# Minibinder designs against a pentatricopeptide repeat protein

The target is a pentatricopeptide repeat-containing protein from Mesangiospermae, possibly a single domain of it.

Target sequence: MLKHWMYFGKCKWWGIEPDEISIVSVLPACAQLGSLELGEWIHMYCDKNHLLRRTVICNALIEMYIKCGCINQASQLFDQMVKRDVVSWSTMIGGLANHGKAHKAINLFHEMQRWNCSFYVA

Starting binder: NDDDDDDDDDDDAARRFALFQFLRAALAIAAALAREIEQSGGGGSPETRSMLDYMLSEIRRLIPEIPALQ

Predicted starting complex, target first:
């Protein structure tokens, strides 16, 4: 059922167009099913439809990649984000830590502190 | 509408959410470092132990700033 949604682009699988809420809701299911292929098709759809400017979409994709074991792809998306929020940072740091990359996670935690200090101090 | 009170409430909620995310990140790092030390039979490198001490210090600093942690 979910695969038909990806193959048709403007999928009528549930009688609706894919939108931010639908995409954010489906990505955790991709991770649970271990379907990296579906997650990558959703990522490509978001890229083609200019949805990667939306922080919540990127956060959901990052989490999907992390849970599928694709830490490098998650990190690349994090680095390319137009705008990050505290969820972006915590999700990426947690992913790095859980994949045994504690040095990178600590370095990113320091970057998160500097990023947040710039907002609070100002 | 209270113009000064409404803005303060939104800032407090945003601050609490941000602190929770910092705590979540720090806990994830500390858990990973603790697992590394445990898997090495308590013989983790001085660097790993130093990083864990630092992360535990950050966690201890963050918890009192979150009013809902009782």
């Amino acid at each position: 059922m979910l695969k038909h949604w990806m193959y048709f682009g403007k999928c009528k699988w549930w009688g609706i167009e894919p939108d931010e809420i639908s995409i954010v809701s489906v990505l955790p299911a991709c991770a649970q099913l271990g379907s990296l292929e579906l997650g990558e098709w959703i990522h490509m759809y978001c890229d083609k439809n200019h949805l990667l400017r939306r922080t919540v979409i990127c956060n959901a994709l990052i989490e999907m990649y992390i849970k599928c074991g694709c830490i490098n792809q998650a990190s690349q998306l994090f680095d390319q984000m137009v705008k990050r929020d505290v969820v972006s940072w915590s999700t990426m740091i947690g992913g790095l830590a859980n994949h045994g990359k504690a040095h990178k996670a600590i370095n990113l935690f320091h970057e998160m502190q500097r990023w947040n200090c710039s907002f609070y101090v100002a | 509408n209270d113009d000064d009170d409404d803005d303060d409430d939104d800032d407090d909620a945003a601050r609490r959410f941000a602190l929770f995310q910092f705590l979540r990140a720090a806990l994830a790092i500390a858990a990973a470092l603790a697992r590394e030390i445990e898997q090495s039979g308590g013989g983790g490198s001085p660097e790993t132990r130093s990083m864990l001490d630092y992360m535990l210090s950050e966690i201890r600093r963050l918890i009192p700033e979150i009013p809902a942690l009782q």

All structures and binding changes described here were computed, and none was checked by experiment.

## The first helix, from target Val86 to Ile106

The first design made the swap Q21H in the starting binder, which served as the template (the best design so far). Binder Gln21 had rested against target Val86 and Ser90, with a hydrogen bond to the serine. The predicted effect was neutral, and the template stayed. Histidine kept these contacts and added target Val87, while binder Phe22 reached target Phe119. Either polar side chain could apparently serve Ser90.

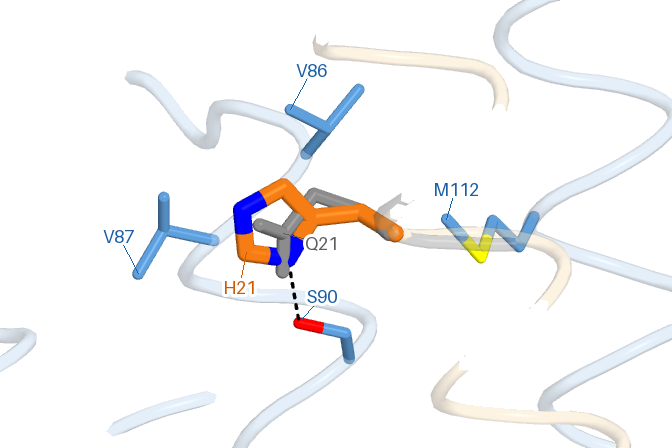
Q21H beside target Val86, Val87 and Ser90, with the old side chain gray, the new one orange and target residues blue. Only one of the repeated predictions is pictured each time, with dashes for its possible hydrogen bonds; the text follows the consensus of the predictions, so the two can differ.

A14R/Q21H/F22Y combined that histidine with swaps at binder Ala14, which had no steady contact, and Phe22, which lay against target Phe109, Met112, Gln113 and Asn116. The modelled interface deteriorated. Tyr22 kept those neighbors and hydrogen-bonded to the target's Met112 backbone, His21 behaved as before, and Arg14 found no partner. The contacts did not explain the decline.

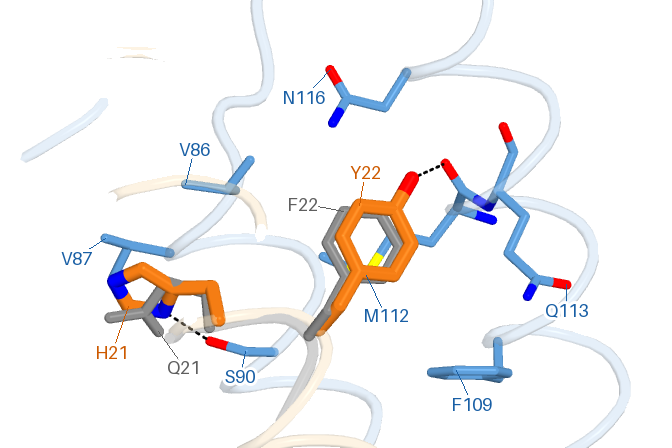
F22Y and Q21H with target Val86, Ser90, Phe109 and Met112.

In A18I/I29V/L52Y, binder Ala18 had only grazed target Val86, Ile29 had touched target Ile93, Ala105, Ile106 and Phe109, and Leu52 had no steady partner. This design was a better predicted binder and became the template. Ile18 settled against Val86, Val29 kept only Ala105 and Ile106, and Tyr52 made no lasting contact.

Further along, binder Ala32 reached target Ala102, binder Arg35 hydrogen-bonded to the target's Ala97 backbone, and binder Glu36 to target His103. Binder Tyr54 lost its hydrogen bond to target His110. The helix may have seated more closely, though no single swap could be credited.

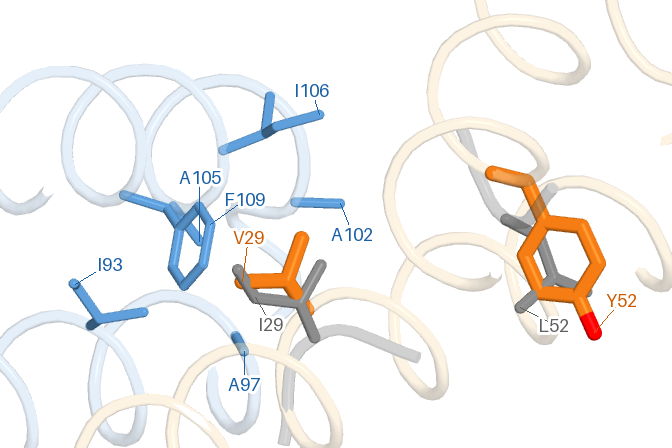
I29V and L52Y, with target Ile93, Ala105, Ile106 and Phe109.

F22Y/A26G/A32I altered binder Phe22 in its site around target Met112, Ala26 against target Phe109, and Ala32 against target Ala97 and Ala102. The predicted effect was strongly negative, and the binder could not be placed reliably. Glycine may have loosened the helix, or isoleucine crowded a close approach.

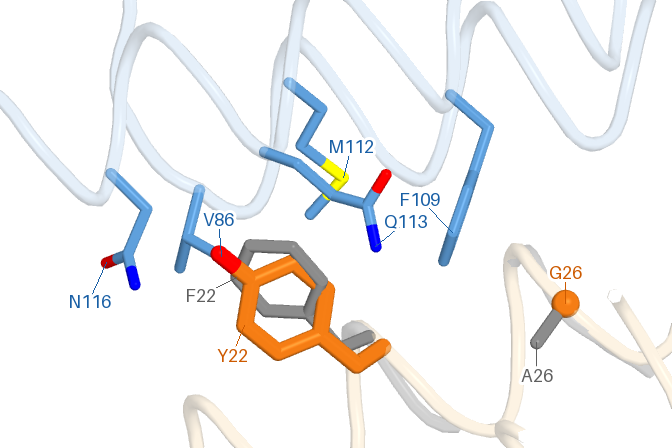
F22Y and A26G laid onto the template's pose, near target Phe109, Met112 and Gln113.

## The faces opposite target Ile106 and Phe109

M51D replaced a methionine in the binder's second helix that had leaned on target His103 and Ile106. It was computed to be favorable and was carried forward. Asp51 retained only Ile106, so added contact was not the reason. A short, charged side chain may have suited a partly exposed spot near the histidine.

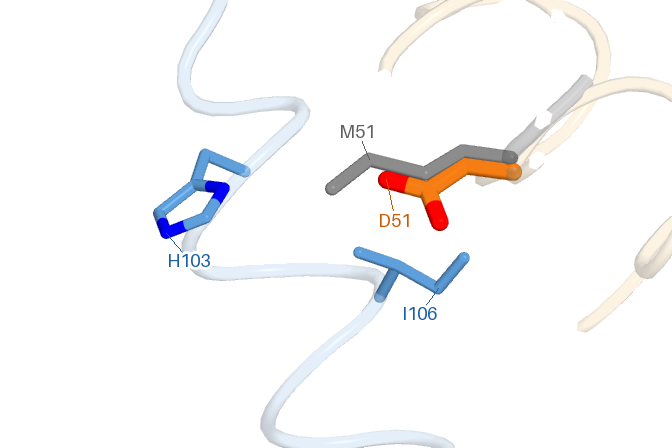
M51D next to target His103 and Ile106.

F17V/V29L/D51I changed binder Phe17, which had covered target Val86 and Val87, Val29, which had met target Ala105 and Ile106, and Asp51, also beside Ile106. The result was a much poorer predicted binder with no dependable binding mode. Lost aromatic packing, crowding at position 29 or removal of the aspartate could each have contributed.

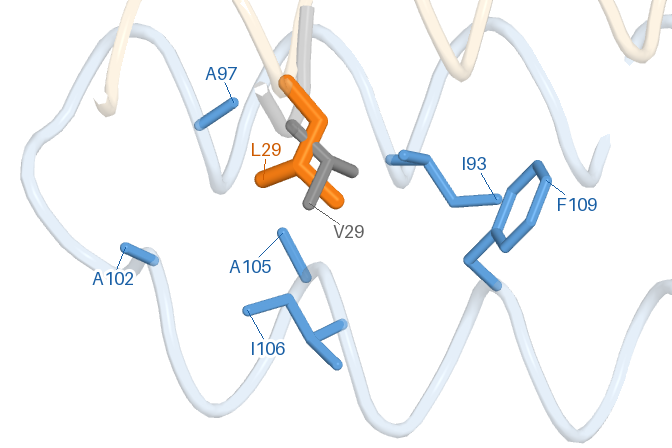
V29L among target Ile93, Ala105, Ile106 and Phe109.

F22Q/M55N put amides in place of binder Phe22 and Met55. Both had touched target Phe109, and the methionine also target Ile106. The modelled interface deteriorated sharply, leaving the complex uncertain. Polar groups were probably poor cover for this hydrophobic surface.

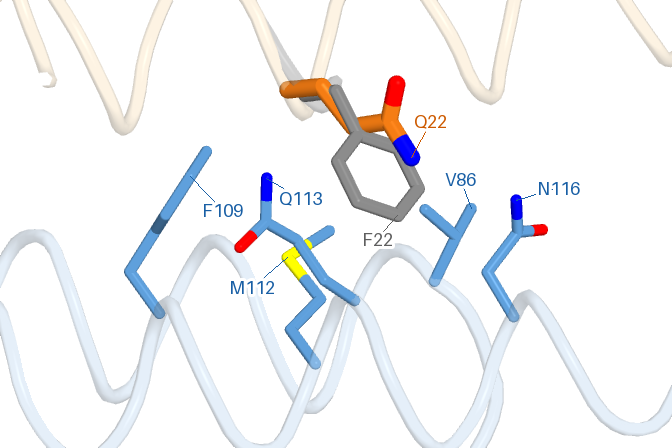
F22Q laid onto the template's pose, facing target Phe109, Met112 and Gln113.

## The rim and outer surface

L33M/R61M exchanged binder Leu33, a neighbor of target Ala102, and Arg61, which had no steady contact. The predicted effect was negative. Met33 kept Ala102 and reached target Ile106, while Met61 stayed free. The extra contact brought no net benefit, and the cause of the loss was unclear.

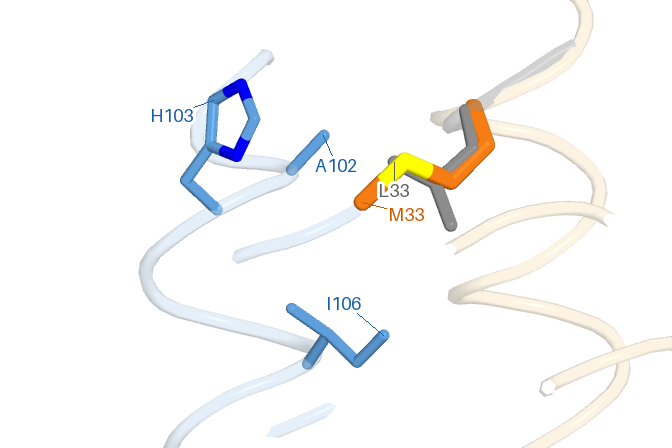
L33M near target Ala102, His103 and Ile106.

L27K/E65M involved binder Leu27 and Glu65, neither in steady contact with the target. The modelled interface improved, and this design became the template. The new residues made no lasting contacts either, so any benefit was presumably indirect, perhaps through the binder's fold or charge.

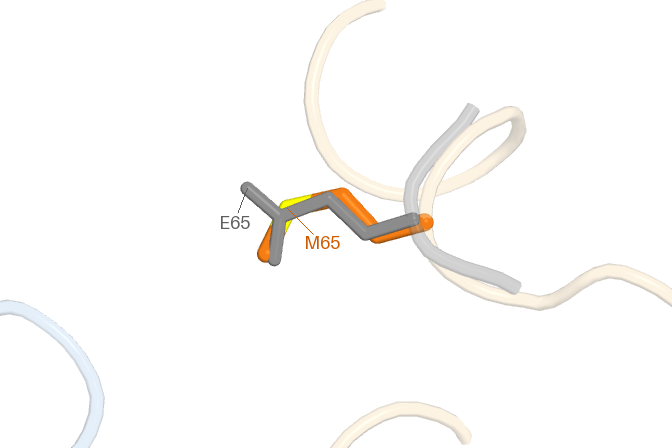
E65M, with no target residue close enough to be drawn.

## The site around target Met112 and Phe119

F22A/E36A shortened two binder side chains. In the new template, Phe22 touched target Val86, Phe109, Met112, Gln113, Asn116, Phe119 and Tyr120, while Glu36 hydrogen-bonded to target His103. The pair was computed to be unfavorable. Ala22 reached only Phe119, and Ala36 had no steady partner. Emptying the aromatic site seemed the likelier cost.

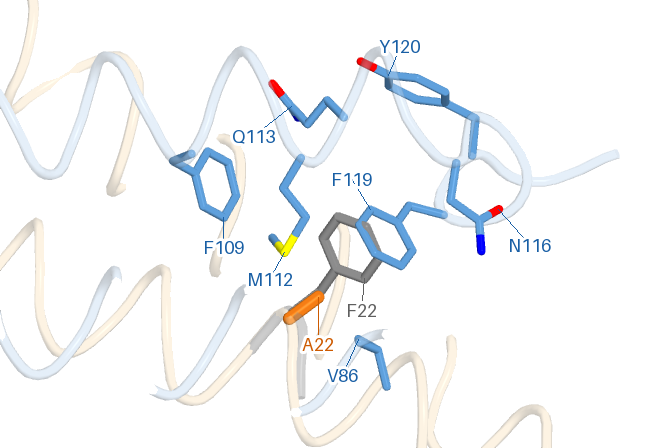
F22A amid target Phe109, Met112, Phe119 and Tyr120.

F22Y/A26V/A32K enlarged binder Phe22 in that site, Ala26 beside target Phe109, and Ala32 beside target Ala97 and Ala102. This was a far poorer predicted binder, for which no trustworthy pose emerged. The alanines may have occupied gaps too narrow for valine or lysine.

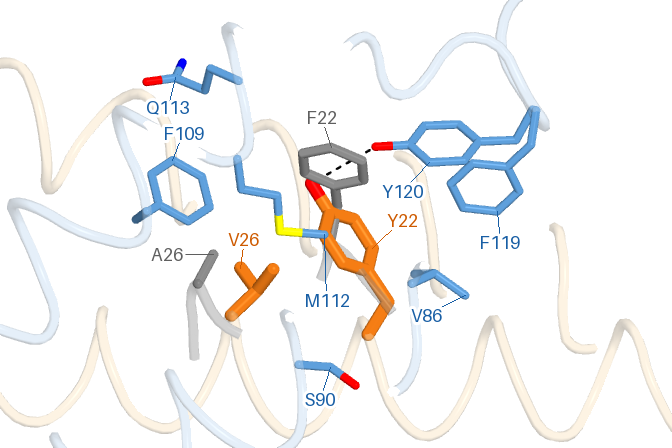
F22Y and A26V with target Phe109, Met112, Phe119 and Tyr120.

I18W/A26F introduced aromatic rings at binder Ile18, which had touched target Val86 and Phe119, and Ala26, against target Phe109. The predicted effect was strongly negative. Both rings kept the old contacts and reached target Tyr120, and Trp18 hydrogen-bonded to the Phe119 backbone. However, binder Gln21 lost its packing against target Val86 and Ser90, and binder Phe22 left Phe109 and met Ser90. Despite new contacts elsewhere, the bulk seemed to have displaced the helix.

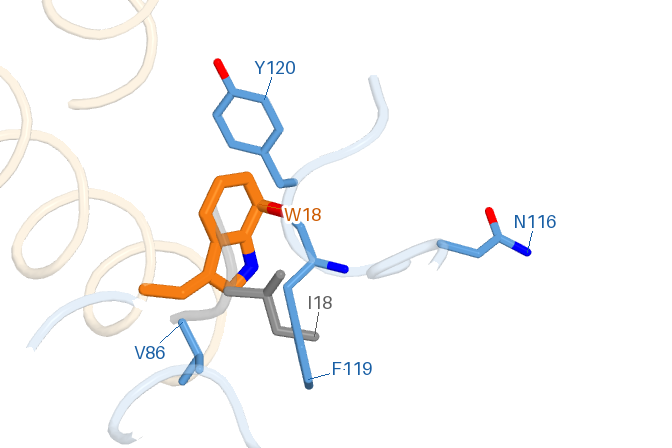
I18W beside target Val86, Phe119 and Tyr120.

F22Y/E36Q revisited binder Phe22, in the target's Met112 site, and Glu36, the partner of target His103. The modelled interface was essentially unchanged, and the template stayed. Tyr22 kept most of the ring's contacts and hydrogen-bonded to the Met112 backbone, while Gln36 merely brushed target Ala102. Unless the swaps offset each other, tyrosine was tolerated and the His103 bond dispensable, which pointed to the accompanying swaps in the earlier tyrosine designs.

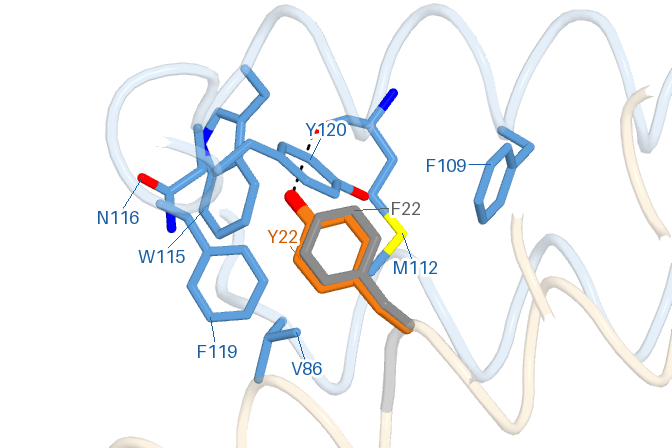
F22Y with target Phe109, Met112, Phe119 and Tyr120.

I18T/F22W/A26Q changed the neighboring binder residues Ile18, Phe22 and Ala26, which together had covered target Val86, Phe109, Met112 and Phe119. It was computed to be unfavorable. Thr18 and Trp22 both lost Val86, and Trp22 also lost target Asn116 and Phe119. Binder Gln26 and Arg61 hydrogen-bonded to target Tyr120, but binder Gln21 no longer packed against target Ser90, nor binder Ala25 against Phe109. The new bonds apparently did not repay the disturbed packing.

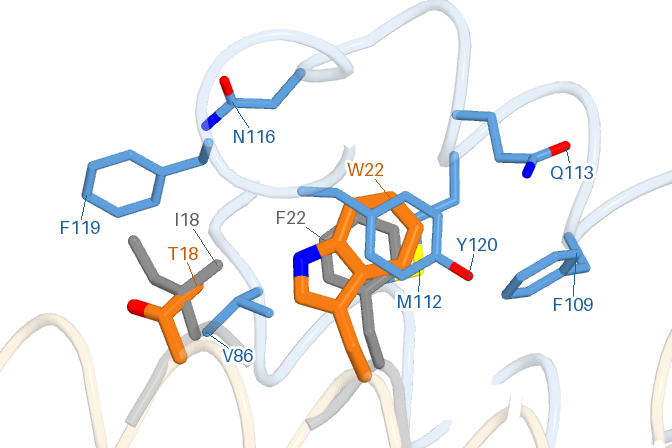
F22W and I18T near target Val86, Phe109, Met112 and Phe119.

## The patch around target Ala102 and His103

D51V replaced only binder Asp51, next to target Ile106. The modelled interface deteriorated markedly. Valine still touched Ile106, but binder Leu33 lost target Ala102. With isoleucine also part of a much poorer design, the position seemed to disfavor hydrophobic, β-branched residues, perhaps because they remove a useful charge or suit a helix poorly.

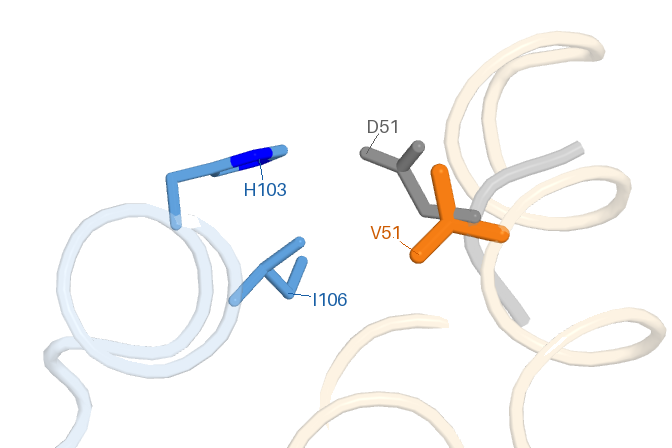
D51V beside target His103 and Ile106.

F22T/A32G/L33V shrank binder Phe22 in the target's Met112 site, Ala32 against target Ala97 and Ala102, and Leu33 against Ala102. The design was a poorer predicted binder. Thr22 touched target Phe109 and hydrogen-bonded to target Asn116, while Gly32 and Val33 only skimmed their former partners. Thinner packing in both regions was the likely cause.

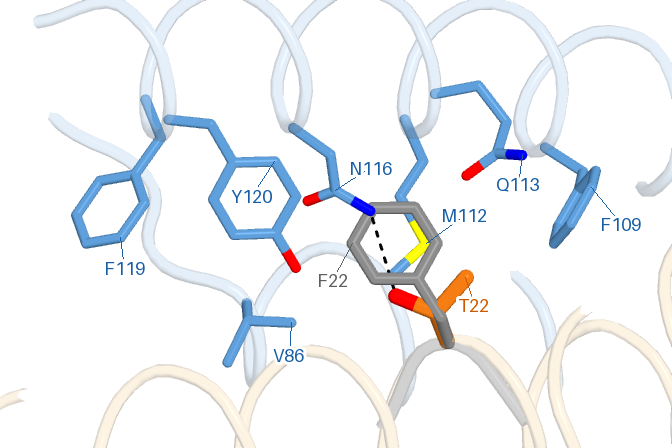
F22T with target Phe109, Met112, Asn116 and Phe119.

R15Q/E36K swapped binder Arg15, which had grazed target Phe119, and Glu36, hydrogen-bonded to target His103. The predicted effect was negligible, so the template stayed. Gln15 had no steady contact, and Lys36 also bonded to His103. Histidine can donate or accept a hydrogen bond, which may explain why either charge served.

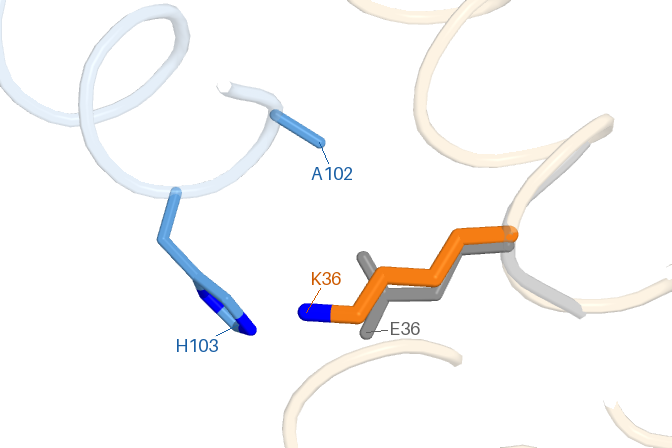
E36K near target Ala102 and His103.

## The whole interface

The best design was the L27K/E65M template, carrying A18I/L27K/I29V/M51D/L52Y/E65M relative to the start. It was a far better predicted binder than the starting sequence, with a confidently modelled interface.

Final binder: NDDDDDDDDDDDAARRFILFQFLRAAKAVAAALAREIEQSGGGGSPETRSDYDYMLSEIRRLIPMIPALQ

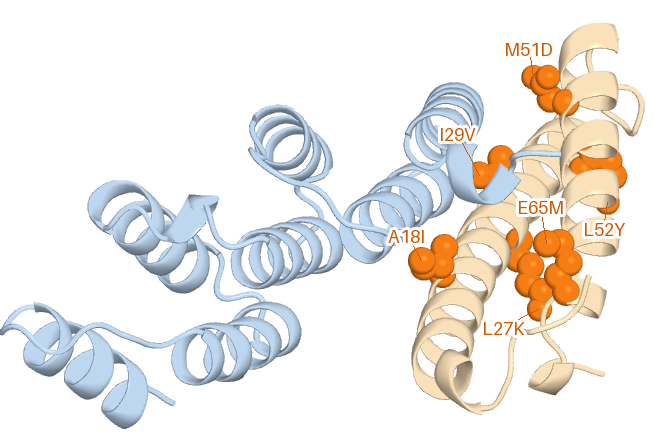
The final complex, with the target pale blue, the binder pale orange and side chains that differ from the start as orange spheres.

The predictions favored hydrophobic packing along the binder's first helix: Phe17 and Ile18 over target Val86, phenylalanine or tyrosine at 22 among target Phe109, Met112 and Phe119, and Val29 and Leu33 along target Ala102 to Ile106. Alanine suited binder positions 26 and 32, where every replacement belonged to a poorer design, although none was tested alone.

On the second helix, the models preferred aspartate at 51, the only gain traced to a single swap, and retained Met55 against target Ile106 and Phe109. Binder Gln21 (or histidine) served target Ser90, Arg35 the target's Ala97 backbone, and Tyr54 and Glu58 target Gln113. Position 36 accepted several polar residues.

The predictions argued against small or polar non-aromatic residues at binder position 22, extra bulk or glycine at 26 and 32, valine at 51, and new contacts gained at the expense of the central packing.